# Redesigning a nanobody against a plant cupin

The target is a cupin type-2 domain-containing protein from green plants, possibly a single domain of it.

Target sequence: MRERLQAEGYRVTRYAFPPGTEFPEHTHGVHKKDSILSGRFLFRMDGTDVILEAGDCIEVPAGKPHYARVVGDDAVDFIDASRI

Starting nanobody, numbered sequentially along the chain: EVQLVESGGGLVQAGGSLGLSCSASGLTFRYSFMGWYRQAPGKQREFVARIFNNGVTEYADTVKGRFTISRDNAKNTVYLQMNSLKPEDTAVYYCSSLDYDLTEYWGQGTLVTVSS

Predicted starting complex, target first:
């Protein structure tokens, strides 16, 4: 996955976010493909909340407002792929 | 422009204590994840401590129980209190931030020398 995304022009970074970590609503200037490896991640975009879990992915277009938060008692293991 | 400026580095005897600070500007500090890394001569930069925007802290095993990271959101400042210092703690210490949009920023570093 990392090698494929890098070949497609993405910068790939892995993060671990503890329970309760919050990402207030914001935008990016680049397209992102975000993947969850473990934990439960509340993601809000277009007025809709979803819970992302292990194996889930979401694409966030450049300029699209979104919010996220780690929910539950476990950290979220997270992969960010940002279009270069 | 985001800037991170470390201060507080210097020479200290083994067993002593030293407090570092990092002033941040150009970012929304209360939502940023703040951290400290260090690099000794001839070695790779290594993680020391981080503090998340909800106050949760993490430490490298080599510093647990000796170092304490804290933040003051009113002053846009993150701190590293270093106690029980050892010669192997000698390094350039770098302040880091990860903004909530996952952009990374780094300071210029401050040198800490621990003499035996």
């Amino acid at each position: 996955m990392r090698e494929r995304l890098q070949a497609e022009g993405y910068r790939v970074t892995r993060y671990a976010f503890p329970p309760g970590t919050e990402f207030p609503e914001h935008t990016h200037g680049v397209h992102k493909k975000d993947s969850i490896l473990s934990g439960r991640f509340l993601f809000r975009m277009d007025g809709t909340d979803v819970i992302l879990e292990a194996g889930d992915c979401i694409e966030v277009p450049a300029g699209k407002p979104h919010y996220a938060r780690v929910v539950g008692d476990d950290a979220v293991d997270f992969i960010d792929a940002s279009r270069i | 422009e985001v800037q991170l400026v470390e201060s507080g580095g210097g020479l200290v005897q083994a067993g002593g204590s030293l407090g570092l600070s990092c002033s941040a500007s150009g970012l929304t500090f209360r939502y940023s994840f703040m951290g400290w890394y260090r690099q000794a001569p001839g070695k790779q930069r290594e993680f020391v401590a981080r503090i998340f925007n909800n106050g949760v802290t993490e430490y490298a095993d080599t510093v647990k129980g000796r170092f304490t990271i804290s933040r003051d959101n009113a002053k846009n400042t993150v701190y590293l209190q270093m106690n029980s210092l050892k010669p192997e703690d000698t390094a350039v210490y770098y302040c880091s931030s990860l903004d909530y949009d996952l952009t990374e920023y780094w300071g210029q570093g401050t040198l800490v020398t621990v003499s035996s």

All structures and outcomes here are computed predictions, and none has been tested by experiment.

## 1. Y100→D

Replacing Y100 in the nanobody's CDR3 loop with aspartate is predicted to be deleterious. A broad aromatic ring gives way to a short, charged side chain. Neither version can be placed on the target with confidence, so contacts cannot explain the difference, and the starting design stays.

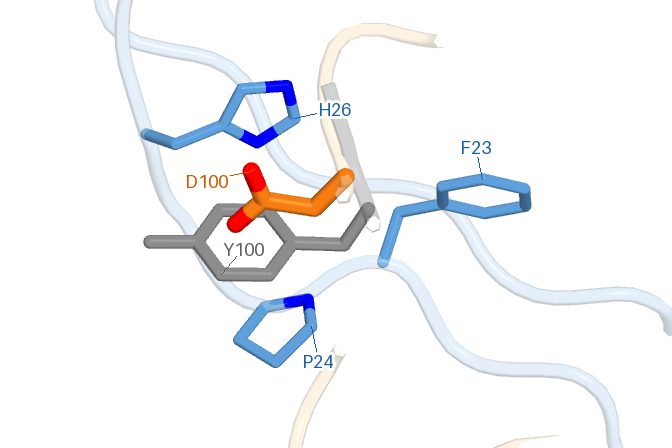
Y100→D near target F23, P24 and H26, with the old side chain in gray, the new one in orange and target residues in blue. Here and below, any dashes link polar atoms that lie close in one sampled model; only those that persist from model to model count as bonds in the text.

## 2. V56→Y

In CDR2, V56→Y has a positive predicted effect. The nanobody now takes up a credible position on the target, with Y56 resting against target P18. Aromatic rings often stack well on proline, which may be what settles the complex. This becomes the best design so far.

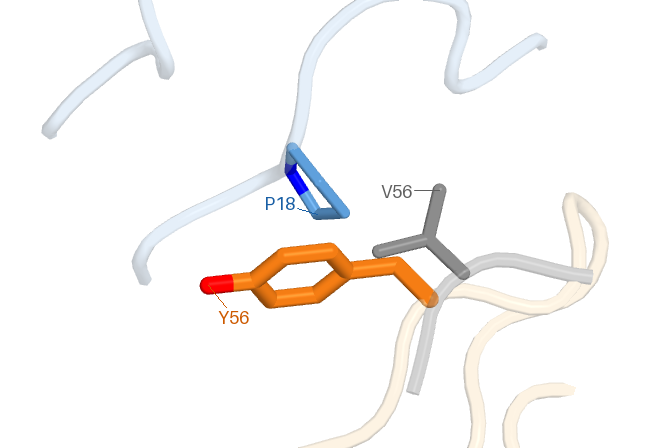
V56→Y beside target P18.

## 3. D101→Y

The CDR3 replacement D101→Y is predicted to be neutral. D101 touches target H26 and makes a backbone hydrogen bond to target H28. Tyrosine keeps the H26 contact and reaches target T27 but loses that bond, while binder Y100 gains a backbone hydrogen bond to H26. The gains and losses may cancel, and D101 stays.

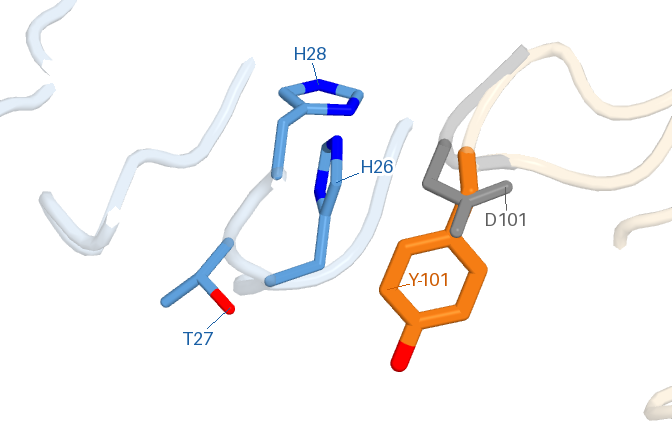
D101→Y with target H26, T27 and H28.

## 4. L102→F

With L102→F in CDR3, the nanobody is predicted to bind more weakly. Leucine lies against target Y15, F17 and D80, all on strands, whereas the phenylalanine variant has no dependable placement. A larger, rigid ring may be the wrong shape for this surface, and leucine is retained.

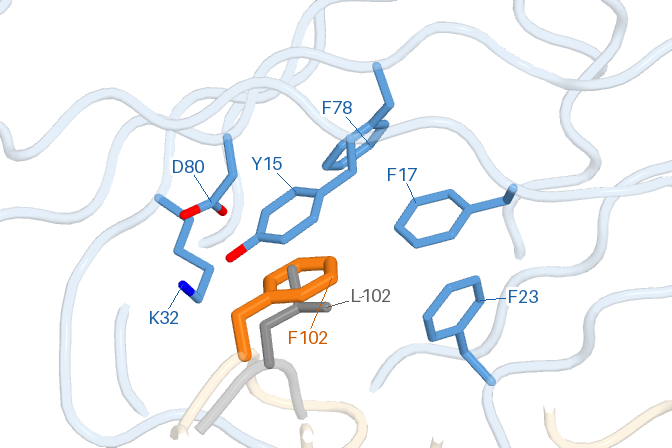
L102→F among target Y15, F17, F23, K32, F78 and D80.

## 5. Y56→R

Back in CDR2, Y56→R is predicted to be harmful. The ring that meets target P18 is gone, and the arrangement of the complex becomes uncertain. A flexible, charged side chain is probably a poor substitute for a flat face against proline. Y56 remains.

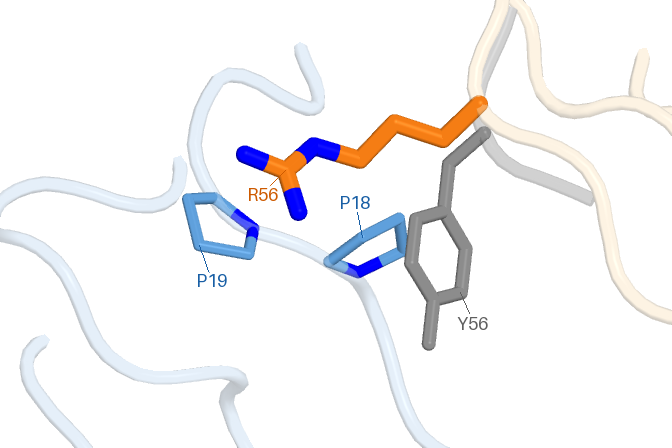
Y56→R next to target P18 and P19.

## 6. N53→L

The predicted effect of N53→L, also in CDR2, is negative. Asparagine forms a hydrogen bond with the backbone of target E22. Leucine is similar in size, but its side chain cannot make that bond, which may be why the variant finds no convincing position. The replacement is dropped.

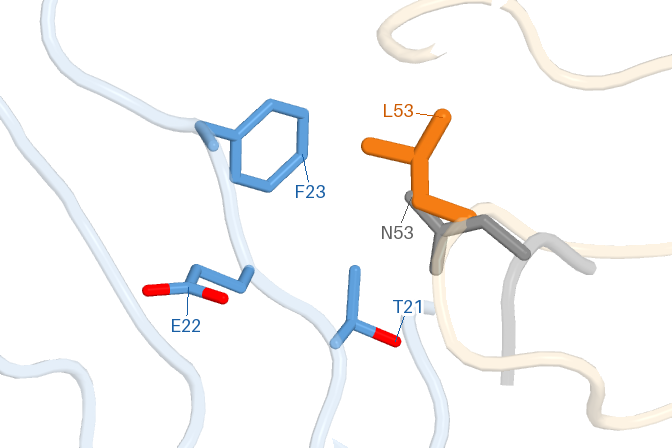
N53→L alongside target T21, E22 and F23.

## 7. L98→F

This step makes the CDR3 replacement L98→F, which is predicted to be deleterious. Leucine contacts target Y15, but with phenylalanine the interface is no longer reliably defined. Although two aromatic rings can pair well, the space here may not accommodate another ring. L98 stays.

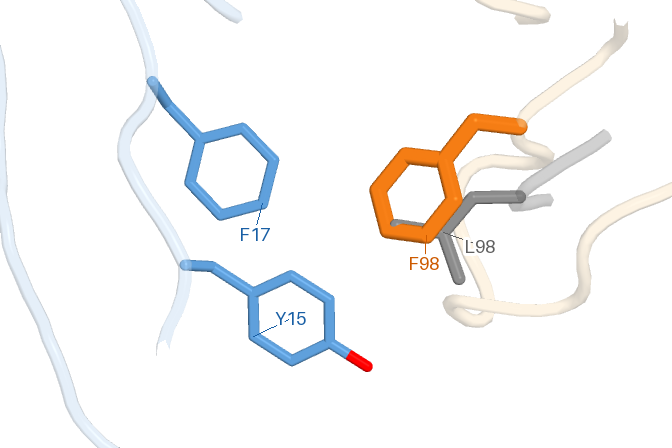
L98→F near target Y15 and F17.

## 8. L98→M

At the same position, L98→M is predicted to be harmless, though no improvement. Methionine leans on target Y15 just as leucine does. It is hydrophobic and flexible, so it can presumably adapt where phenylalanine cannot. The best design so far keeps leucine.

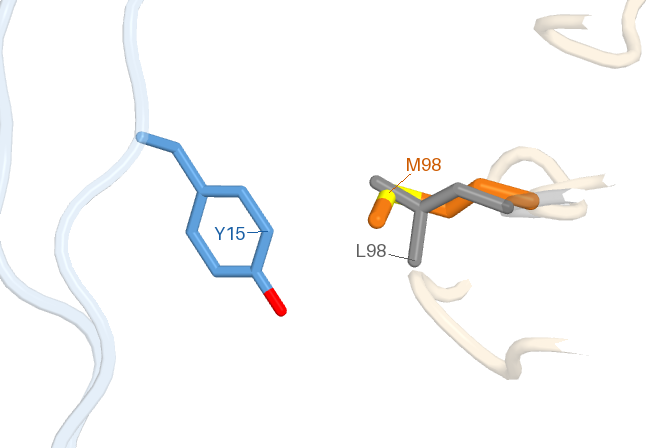
L98→M beside target Y15.

## 9. N53→H

The nanobody carrying N53→H is predicted to bind more tightly. Histidine preserves the hydrogen bond to the backbone of target E22 and also presses against target T21 and E22. Unlike leucine, it offers both a polar group and a packing surface, a likely reason for the gain. H53 is carried forward.

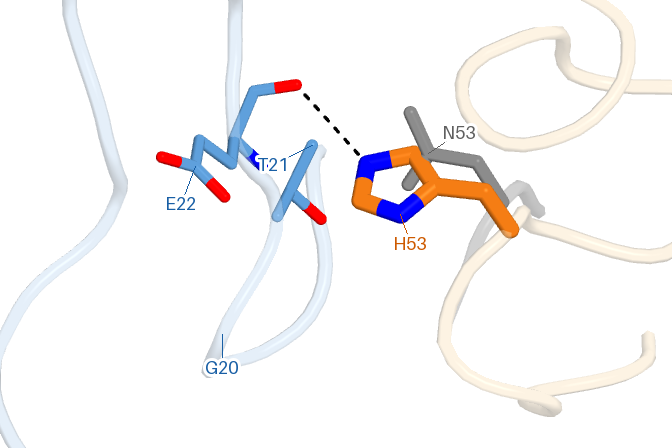
N53→H with target G20, T21 and E22.

## 10. F33→Y

In CDR1, F33→Y is predicted to be strongly deleterious. Phenylalanine sits against target F17, T21 and F23, and adding just a hydroxyl leaves the nanobody without a trustworthy placement. This largely nonpolar spot may lack either the room or a hydrogen-bond partner for the extra group. The replacement is rejected.

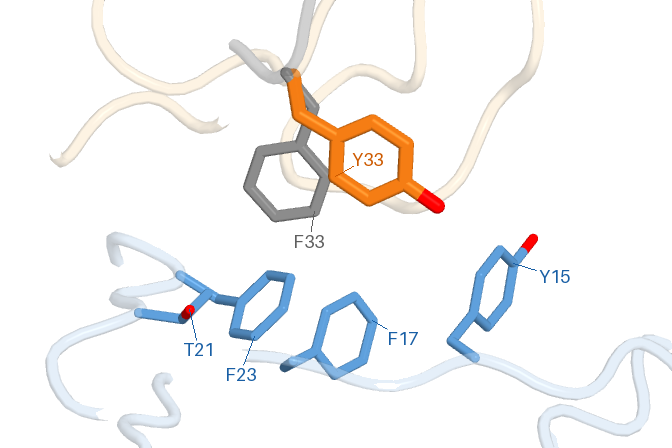
F33→Y among target Y15, F17, T21 and F23.

## 11. D101→T

D101→T is predicted to be beneficial and joins the best design so far. Threonine still touches target H26 but lacks aspartate's backbone hydrogen bond to target H28, so the contacts do not explain the gain. Possibly a compact, uncharged residue is easier to bury here, or better supports the shape of CDR3.

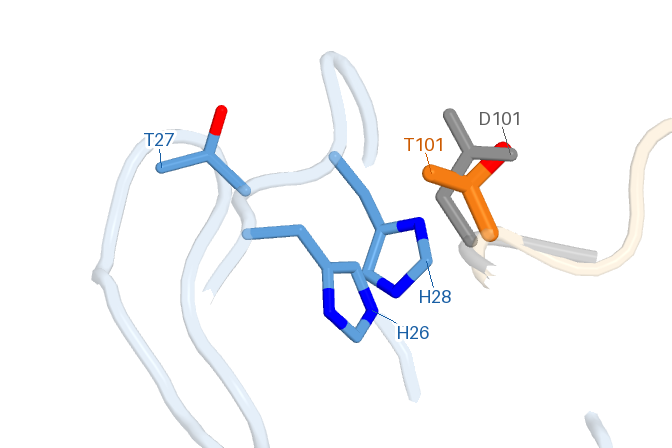
D101→T near target H26, T27 and H28.

## 12. T101→L

Changing the new threonine, T101→L, has a negative predicted effect. Leucine reaches target H28 as well as H26, but neighbouring binder Y100 loses its contact with target F23. Fitting leucine in may shift the loop at the expense of a more useful aromatic pairing. T101 is kept.

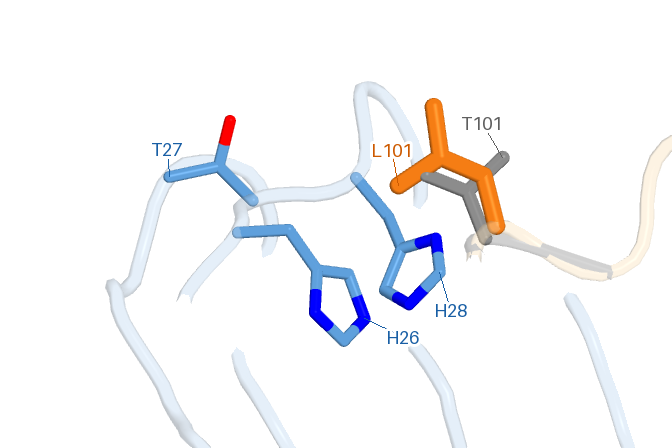
T101→L near target H26, T27 and H28.

## 13. N54→F

With N54→F in CDR2, the design is predicted to bind much more weakly. Asparagine's hydrogen bond to the backbone of target P19 disappears as phenylalanine spreads over target P18, G20 and T21. Binder Y56, which by now also touches P19, loses that contact. The added surface apparently cannot make up for these losses, and N54 stays.

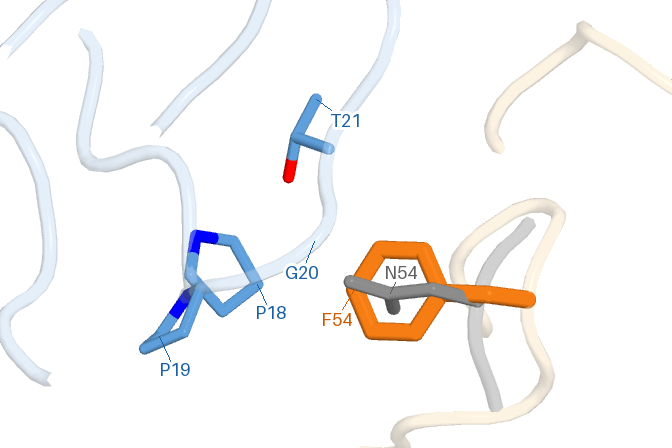
N54→F with target P18, P19, G20 and T21.

## 14. Y56→I

The replacement Y56→I is predicted to be harmful. Tyrosine spans target P18 and P19, while isoleucine meets only P18. Elsewhere, binder F33 parts from target F23, and binder H53 no longer nestles against target E22. This suggests that tyrosine, which is retained, helps seat the surrounding loops.

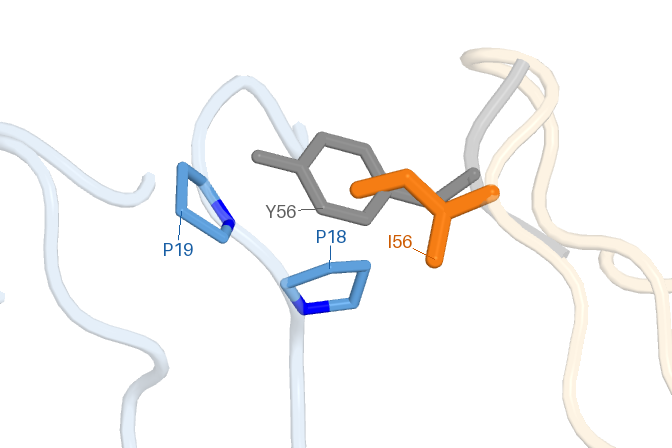
Y56→I beside target P18 and P19.

## 15. F33→A

Trimming a CDR1 side chain with F33→A is predicted to be helpful. Alanine gives up the contacts with target F17, T21 and F23 and makes no lasting ones of its own. However, binder F52 and L98 both now reach F17.

Together with the tyrosine result, this suggests that bulk at position 33 keeps other residues from closing in on the target. A side chain can touch the target and still be in the way. A33 is carried forward.

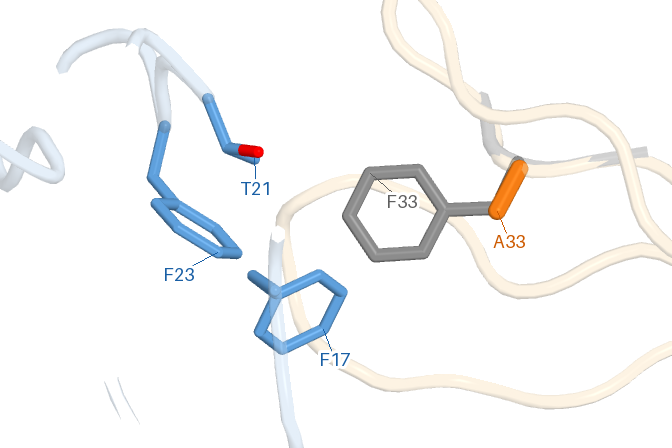
F33→A with target F17, T21 and F23.

## 16. Y56→V

Restoring the original residue with Y56→V is predicted to be deleterious. Like isoleucine, valine holds on to target P18 but misses P19, and binder H53 again loses its packing against target E22. These branched side chains seem too short to cover both prolines, so Y56 stays.

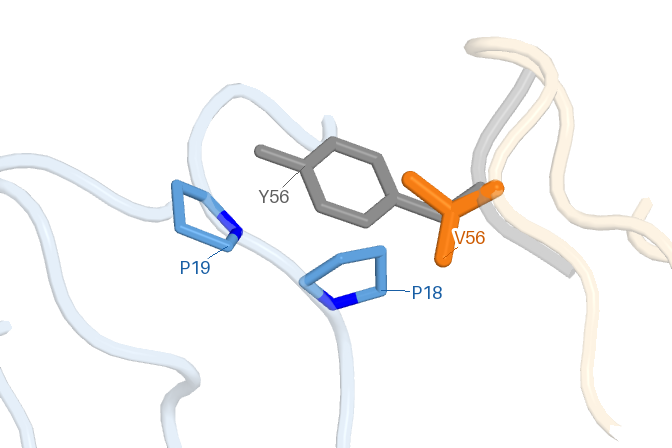
Y56→V beside target P18 and P19.

## 17. T28→P

For T28→P in CDR1, the predicted effect is negative. Neither residue is in consistent contact with the target, yet binder H53 loses both its hydrogen bond and its packing with target E22. Proline restricts the backbone, so a change in CDR1's shape may be passed on to CDR2. T28 remains.

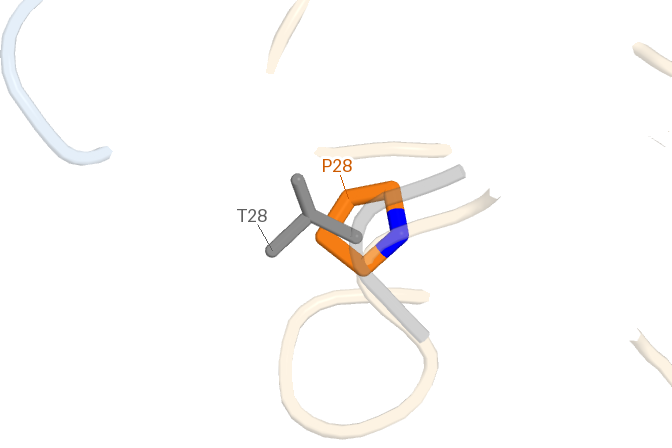
T28→P, with no target residue near enough to be drawn.

## 18. L102→I

Exchanging leucine for its isomer, L102→I, is predicted to be very harmful. In the best design so far, L102 touches target Y15, F17 and F78. Isoleucine keeps these and adds target F23, so the contacts alone do not account for the drop. Branching closer to the backbone may strain the fit, and leucine is kept.

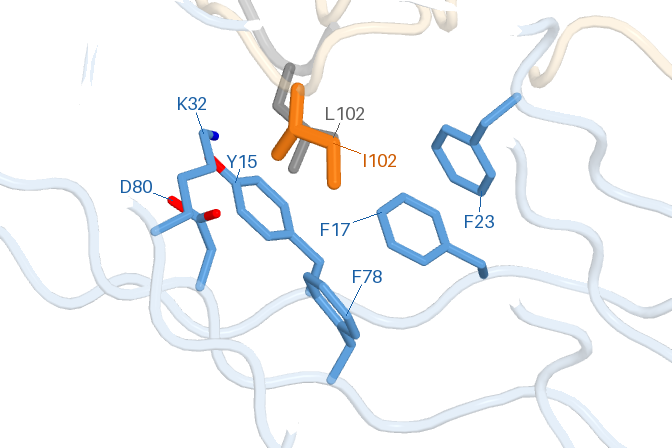
L102→I among target Y15, F17, F23, K32, F78 and D80.

## 19. Y56→R

This step repeats Y56→R, now alongside A33, H53 and T101, and the predicted effect is strongly negative. Tyrosine covers target P18 and P19, whereas arginine again leaves the nanobody's position in doubt. The intervening gains do not appear to make the ring dispensable, and Y56 is retained.

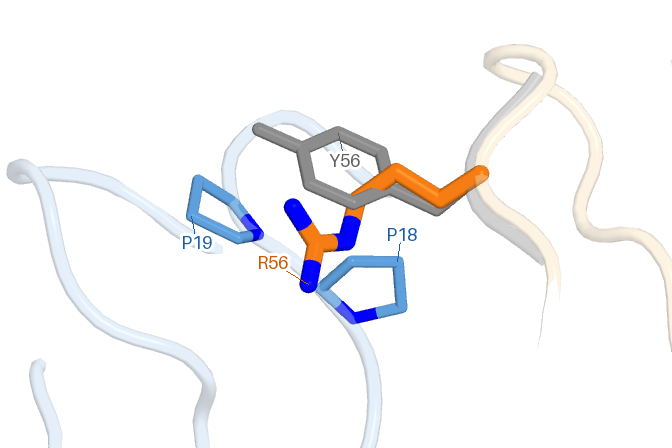
Y56→R near target P18 and P19, with the variant laid onto the earlier design's pose.

## What this target wants from a binder

The best design overall comes from step 15 and carries F33→A, N53→H, V56→Y and D101→T.

Final sequence: EVQLVESGGGLVQAGGSLGLSCSASGLTFRYSAMGWYRQAPGKQREFVARIFHNGYTEYADTVKGRFTISRDNAKNTVYLQMNSLKPEDTAVYYCSSLDYTLTEYWGQGTLVTVSS

It is predicted to bind much more tightly than the starting nanobody, although confidence in its modelled interface is only moderate.

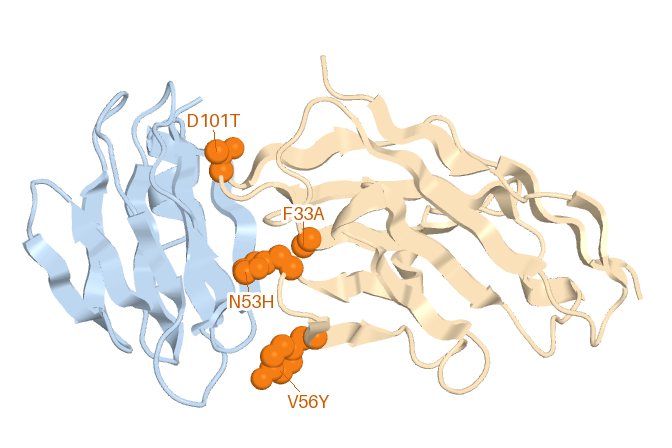
The final complex, with the target in pale blue, the binder in pale orange and the side chains that differ from the start as orange spheres.

The predictions favor a binder that covers the aromatic residues on the target's strands while following the neighbouring stretch from P18 to H26. On the strands, binder L102 meets target Y15, F17 and F78, binder L98 meets Y15 and F17, and binder F52 bridges F17 and P18. Leucine is the best of the residues tried at 102, and either leucine or methionine serves at 98. Alanine at 33 appears to make room for this hydrophobic group to assemble.

In CDR2, the predictions favor tyrosine at 56, lying across target P18 and P19, and polar side chains that hydrogen-bond to the target's backbone: N54 to P19, and H53 to E22. Farther along, binder Y31 rests on target E22 and P24, and binder Y100 on target F23, P24 and H26. Small, uncharged threonine fares best of those tried at 101, beside H26. Y31 and F52 are never varied, so their preferences remain open.

The predictions argue against phenylalanine at binder positions 98 and 102, isoleucine at 102, tyrosine at 33, aspartate at 100, leucine in place of T101 and proline at 28. They also disfavor trading the ring at 56 for arginine or a short branched side chain, or the hydrogen bonds at 53 and 54 for hydrophobic bulk. On this target, they favor side chains that fit while leaving their neighbours well seated, even over those that touch more of the surface.